# A nanobody interface with a bacterial monooxygenase

The target was a gammaproteobacterial protein annotated as an antibiotic biosynthesis monooxygenase, possibly represented here by a single domain.

Target sequence: MIIVHGIIPIKAAQRDKALDLARVMSEATQTEDGCISYEFYVGLRDPNTLILLQEWENMEALAGHLRTDHMRVFLDELPNVLAGQVMTRRYAVQAEPEPAKETGSPPPIIH

Starting nanobody (VHH): EVQLVESGGGLVQAGGSLRLSCVASGIASISYMMAWYRQPPGNERDWVATIFVRGAVYADSVKGRFTVSRDNAKNTLYLQMNSLEPEDTATYYCWDTLLDIWGQGTLVTVSS

Predicted structure:
């Protein structure tokens, strides 16, 4: 599973446009193969900072997302509403092959 | 595996020009959103420029002197640096902003 975390500062004067772009992008992205979740959030301390949290099944799904027409349209409009640099972090999360090995009562030996 | 490799760094005199390249491999095309950063000796990485589908945004310190461009057929991002100053001395990195993948960097030294 791939997690991508984005921090997107937006211009106060363009906030409504930025939220509209984010909504359209989210709706289109959630229909993509291998998209587990794709959501924008607004910062509590700074409501002009968008947080984007993405979960993808694998790198192939993420790479496919980057080539979509809705990504191209989003990134064509994004510069008009940005107040600063977009920051991103990508995490590869690997579930254990047998996550059920703790479904039994955890014995003291694990301590 | 996706990799970014910068090249074109070197020693140049103040007022000179240099063109950096960043070649992507292991991916069909470079991302629609790519960036250049630089790390001056003993300092943090500073943002230089970001290129989008049809435009670019620049840090104030490089506006009018630096130009970012791309060649999608060659999977290559460019940074054209003109009117170089000693303060531009840094290791320059390309960043695939969408994949969060960094190149290894290329050193630019501007002498007075």
């Amino acid at each position: 599973m791939i997690i991508v975390h984005g921090i997107i500062p937006i211009k106060a004067a363009q906030r409504d446009k930025a939220l509209d772009l984010a909504r359209v992008m989210s709706e289109a992205t959630q229909t993509e193969d291998g998209c587990i979740s794709y959501e924008f959030y607004v910062g509590l301390r700074d409501p002009n900072t968008l947080i984007l949290l993405q979960e993808w099944e694998n790198m192939e799904a993420l790479a496919g997302h980057l080539r979509t027409d809705h990504m191209r349209v989003f990134l064509d409009e994004l510069p008009n509403v940005l107040a600063g640099q977009v920051m991103t972090r990508r995490y590869a999360v690997q579930a254990e092959p047998e996550p059920a090995k703790e479904t039994g009562s955890p014995p003291p030996i694990i301590h | 595996e996706v990799q970014l490799v910068e090249s074109g760094g070197g020693l140049v005199q103040a007022g000179g020009s240099l063109r950096l390249s960043c070649v992507a491999s292991g991916i069909a095309s470079i991302s629609y959103m790519m960036a250049w950063y630089r790390q001056p000796p003993g300092n943090e990485r500073d943002w230089v420029a970001t290129i989008f589908v049809r435009g670019a945004v620049y840090a104030d310190s490089v506006k009018g002197r630096f130009t970012v461009s791309r060649d999608n057929a060659k999977n290559t991002l460019y940074l054209q640096m003109n009117s170089l100053e000693p303060e531009d001395t840094a290791t320059y990195y390309c960043w695939d902003t969408l994949l969060d993948i960094w190149g290894q960097g290329t050193l630019v030294t501007v002498s007075s």

Both chains were numbered sequentially, without an antibody numbering scheme. The site on the target comprised a largely hydrophobic helical surface from M59 to P79, the loop residues L82, Q85 and V86, and strand residues V4 and M87 to R90. All structures and binding effects were computational estimates, which only experiments could confirm. Each trial mutated the nanobody and was compared with the parent sequence, the best design up to that point.

## The helical surface

The first trial combined V53W and R54Y in CDR2 with L98M in CDR3. V53 had rested on target R72, L75 and D76, R54 had formed a salt bridge with D76, and L98 had lain against L66 and L75. The combination ranked worse and was dropped. W53 only grazed D76, Y54 touched it without a charge pair, and M98 added target M71, while binder L99 lost L62. The missing salt bridge may have mattered, but no mutation was tested alone.

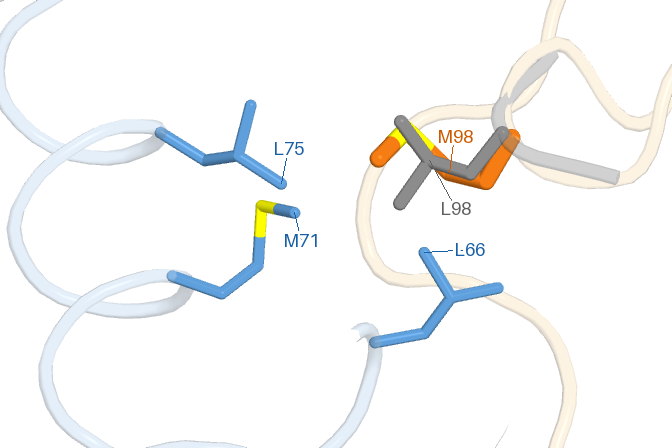
L98M beside target L66, M71 and L75, with the old side chain gray, the new one orange and target residues blue. These views use one predicted model apiece and draw its polar contacts as dashes; the text follows the consensus of the predictions, so the two can differ.

Y32G removed a CDR1 ring that had leaned on target R72 and L75. The mutation was computed to be favorable and entered the parent sequence. Glycine scarcely reached L75, and binder M33 and V53 also lost helical contacts, but T97 gained target V86. Removing the ring may have let the nanobody settle better against the neighboring loop and strand.

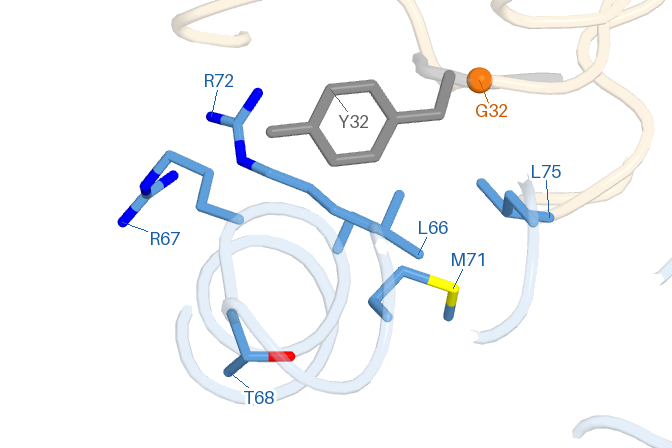
Y32G among target L66, R67, T68, M71, R72 and L75.

F52W enlarged the CDR2 aromatic that sat on target P79 and L82. This variant ranked better and became the parent sequence. Tryptophan kept the same partners, perhaps covering their nonpolar surface more fully.

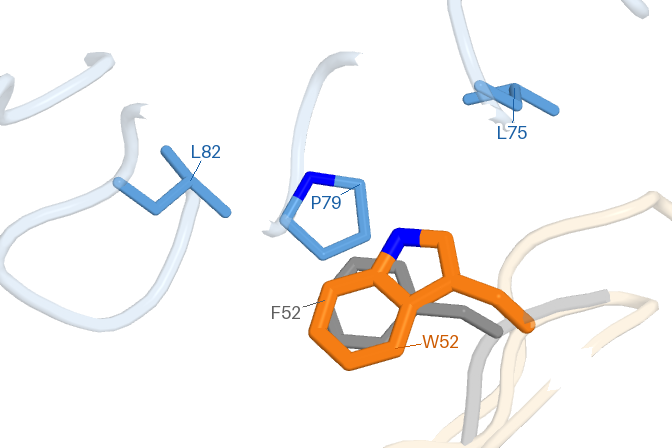
F52W near target L75, P79 and L82.

## The junction of helices and strand

In CDR3, L99I replaced a leucine that contacted target L62 and L66 and made a backbone hydrogen bond to R90. By the model, the variant was far less likely to bind, and leucine stayed. Isoleucine retained all these contacts, so they did not explain the result. Its branch next to the backbone may have fitted poorly.

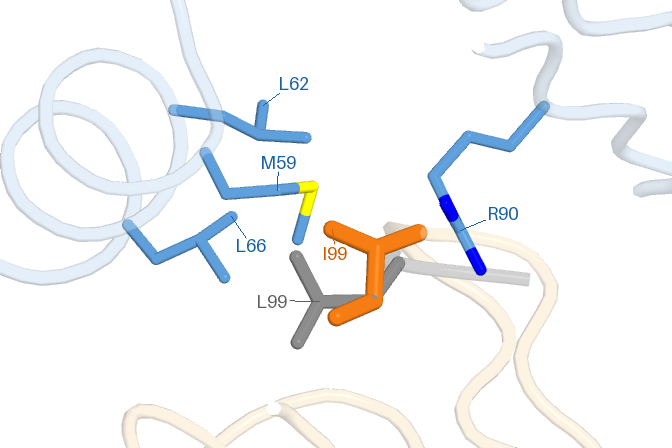
L99I with target M59, L62, L66 and R90.

M33N placed a short amide in CDR1 where methionine had touched target V86. It ranked far worse and was discarded. The complex could not be modelled with confidence, though a polar group would plausibly be a poor partner for valine.

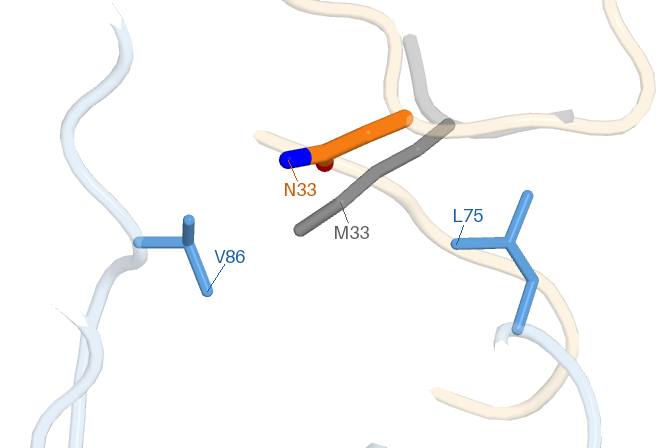
M33N beside target L75 and V86.

The next trial joined A28I, G32F and R54K. A28 and G32 had only brushed target R67 and L75, respectively, while R54 paired with D76. The set was computed to be strongly unfavorable and was not kept. I28 grazed M59, F32 met M71, R72 and L75, and K54 preserved the salt bridge. Binder I27 and M33 gained contacts, but T97 lost V86 and L98 lost M71. Renewed bulk at position 32 was a possible cause, which this trial could not isolate.

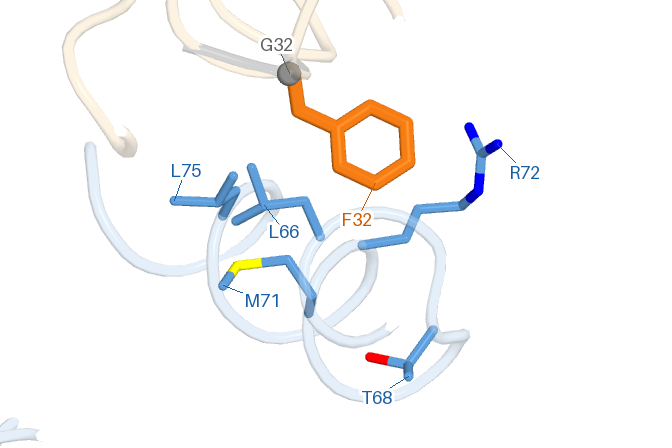
G32F with target L66, T68, M71, R72 and L75.

## The strand edge and the adjacent helix

T97I altered a CDR3 threonine that lay against target V86 and hydrogen-bonded through the backbone to T88. The variant ranked far worse, leaving the parent sequence unchanged. The hydrogen bond survived but the V86 contact did not, and binder W47 and W95 lost packing against Q85 and T88, respectively. Isoleucine may have been too large, or the hydroxyl may have been needed.

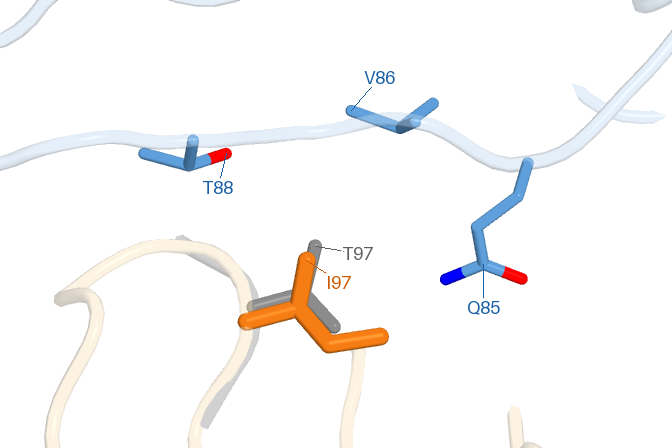
T97I near target Q85, V86 and T88.

T97D put a carboxylate in place of the same threonine, beside target V86 and T88. The model made this variant much less likely to bind, and it was set aside. No reliable binding geometry emerged, possibly because a charge was costly to bury there.

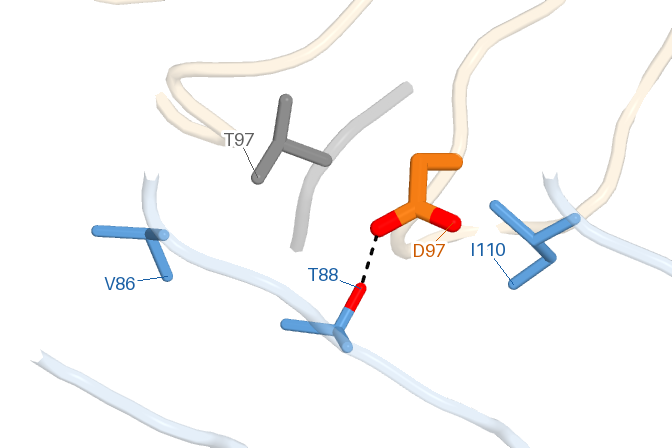
T97D with target V86, T88 and I110.

T97S kept the hydroxyl but removed the methyl group of the residue facing target V86. This was computed to be highly unfavorable, and threonine remained. Serine held the backbone bond to T88 but lost V86, although binder W52 gained L78. A hydroxyl alone therefore seemed insufficient.

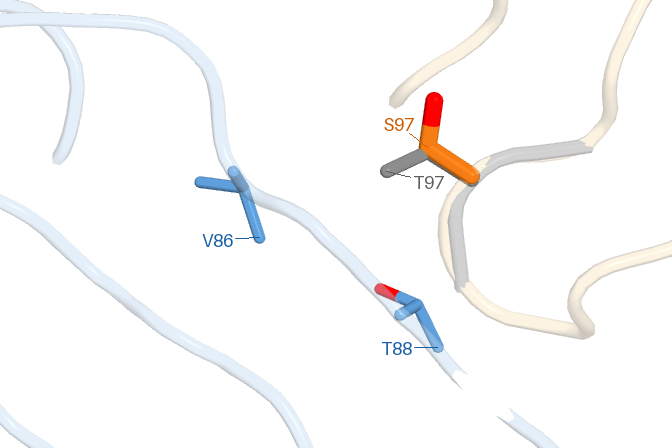
T97S beside target V86 and T88.

Back in CDR1, G32L added an aliphatic side chain where glycine had hardly touched target L75. It ranked worse and was not adopted. Leucine reached R72 and L75, and binder W52 and V53 gained helical contacts, but T97 lost V86 and L98 lost M71. The added bulk apparently improved local packing at the expense of CDR3.

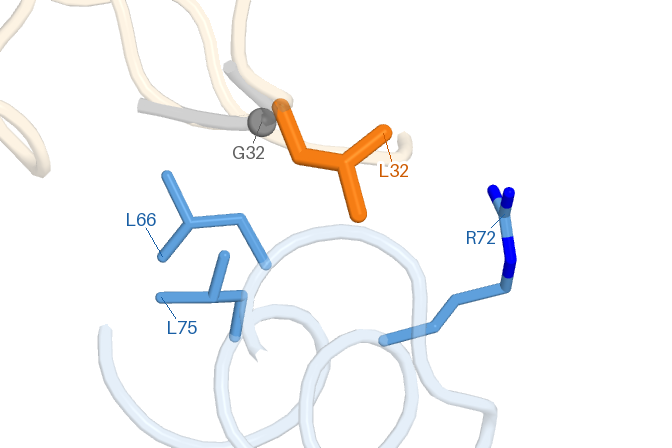
G32L with target L66, R72 and L75.

T97H introduced an imidazole ring at the position that met target V86 and T88. The variant was far less likely to bind, by the model, and was dropped. Its placement on the target was uncertain. Taken together, the substitutions suggested that this position needed threonine's particular combination of small size, methyl and hydroxyl.

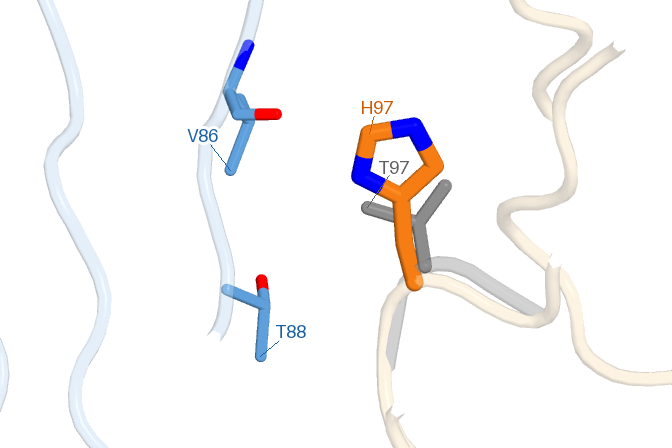
T97H near target V86 and T88.

G32F was then tested alone, replacing the glycine at the fringe of target L75. It ranked far worse, so glycine stayed. The ring contacted M71, R72 and L75, and binder T97 again lost V86. This mutation was thus sufficient for a large predicted penalty without A28I or R54K. Tyrosine, leucine and phenylalanine all ranked below glycine, and all lacked the T97 contact with V86, suggesting that bulk here displaced CDR3.

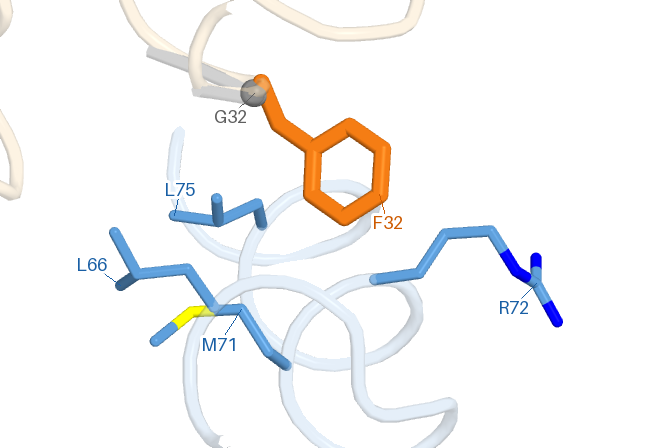
G32F against target L66, M71, R72 and L75.

## CDR2 and the patch around P79

One trial combined W52F, V53P and G55I. W52 had covered target P79 and L82, whereas V53 and G55 had no consistent partners in the parent sequence. The combination was computed to be favorable, and all three mutations were carried forward. F52 contacted L78, P79 and L82, P53 met R72 and L75, and I55 reached P79, while binder I27 gained M59. Proline may have stiffened the loop as isoleucine extended its nonpolar face. Individual contributions were unresolved, so this did not show that phenylalanine was itself preferable to tryptophan.

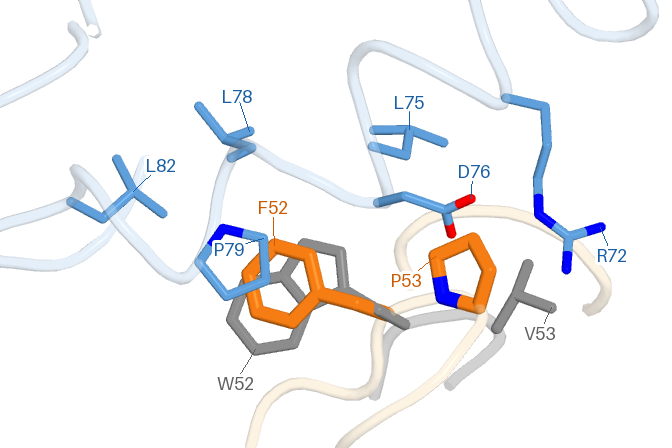
W52F and V53P with target R72, L75, D76, L78, P79 and L82.

## CDR3 beside the target arginines

I55N, D100R and I101Y were introduced together. I55 had touched target P79 and I101 had grazed R90, while D100 lay along T88 and R89 and hydrogen-bonded to the R90 backbone. The variant ranked far worse and was discarded. N55 still touched P79, Y101 had no stable partner, and R100 bonded to the T88 backbone instead. Binder W47 and T50 lost hydrogen bonds to target Q85, and Y37 gained one. Reversing a charge near two arginines may have contributed to this rearrangement.

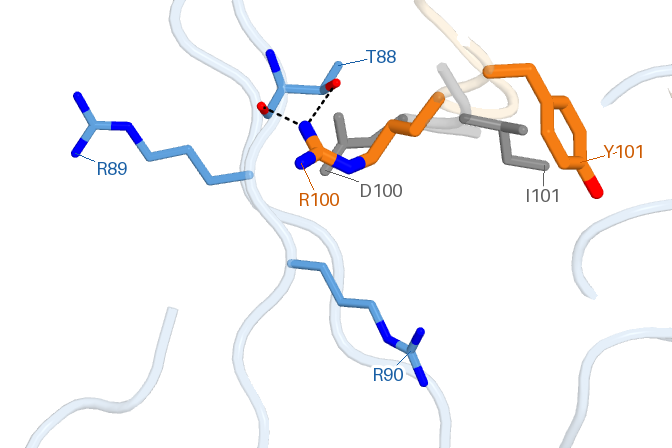
D100R and I101Y beside target T88, R89 and R90.

L99R brought a positive charge to the position nestled against target L62 and L66. By the model it was less likely to bind, and leucine was retained. Both contacts and the backbone bond to R90 persisted, leaving no evident explanation. Arginine's unbranched stem may have mimicked leucine better than isoleucine did, with its charge still poorly suited to nonpolar neighbors.

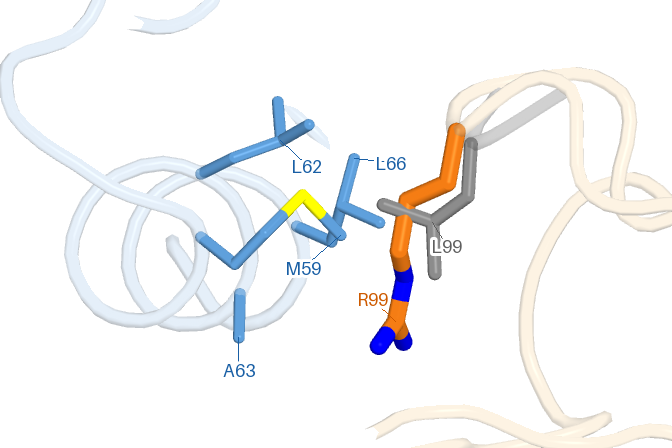
L99R with target M59, L62, A63 and L66.

D100R alone reversed the charge of the aspartate that ran along target T88 and R89 and bonded to the R90 backbone. It was computed to be strongly unfavorable and was not kept. The hydrogen bond again moved to T88, and binder F52, W95 and L98 lost target L78, M87 and L75, respectively. Repulsion from the target arginines was a plausible cause.

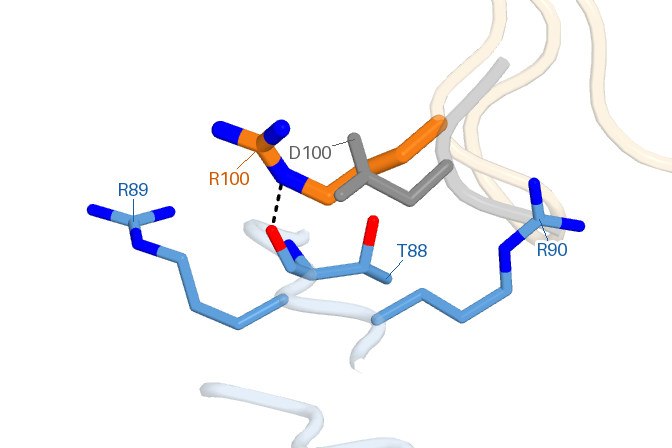
D100R near target T88, R89 and R90.

D100L exchanged the same aspartate, next to target T88, R89 and R90, for a nonpolar residue of similar size. It ranked far worse, and aspartate stayed. No dependable model of the complex was obtained. Since a neutral replacement also fared poorly, aspartate probably contributed through its hydrogen bonding or negative charge, beyond simply avoiding repulsion.

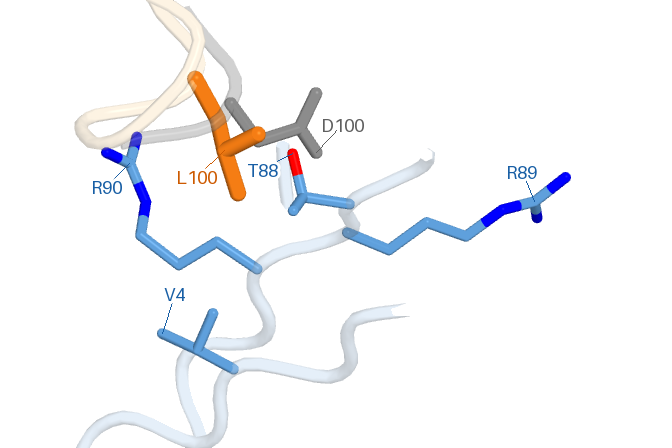
D100L with target V4, T88, R89 and R90.

## What the target favored

The best design carried Y32G, V53P and G55I, with position 52 restored to phenylalanine. It ranked far better than the starting nanobody, and its interface was predicted with confidence.

Final sequence: EVQLVESGGGLVQAGGSLRLSCVASGIASISGMMAWYRQPPGNERDWVATIFPRIAVYADSVKGRFTVSRDNAKNTLYLQMNSLEPEDTATYYCWDTLLDIWGQGTLVTVSS

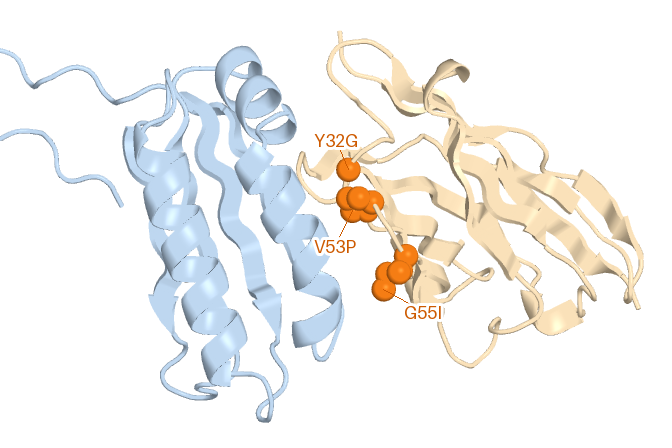
The final complex, with the target pale blue, the binder pale orange and side chains that differ from the start as orange spheres.

The predictions favored a CDR3 hydrogen-bonded along the target strand, with threonine at 97 beside V86 and T88, leucine at 99 against L62 and L66, and aspartate at 100 near R89 and R90. Even conservative changes at 97 and 99 were penalized. Binder W95 and L98 flanked these contacts, and W47 and T50 bonded to target Q85.

Elsewhere, the model favored glycine at 32, methionine over asparagine at 33, and a nonpolar CDR2 face over target L75 to L82, made of an aromatic at 52, proline at 53 and isoleucine at 55. The last two were supported only within a combination, and the salt bridge from binder R54 to target D76 was never tested in isolation. The changes to avoid, on these predictions, were bulk at 32, any of the tested replacements at 97, β-branching or positive charge at 99, and loss of the carboxylate at 100.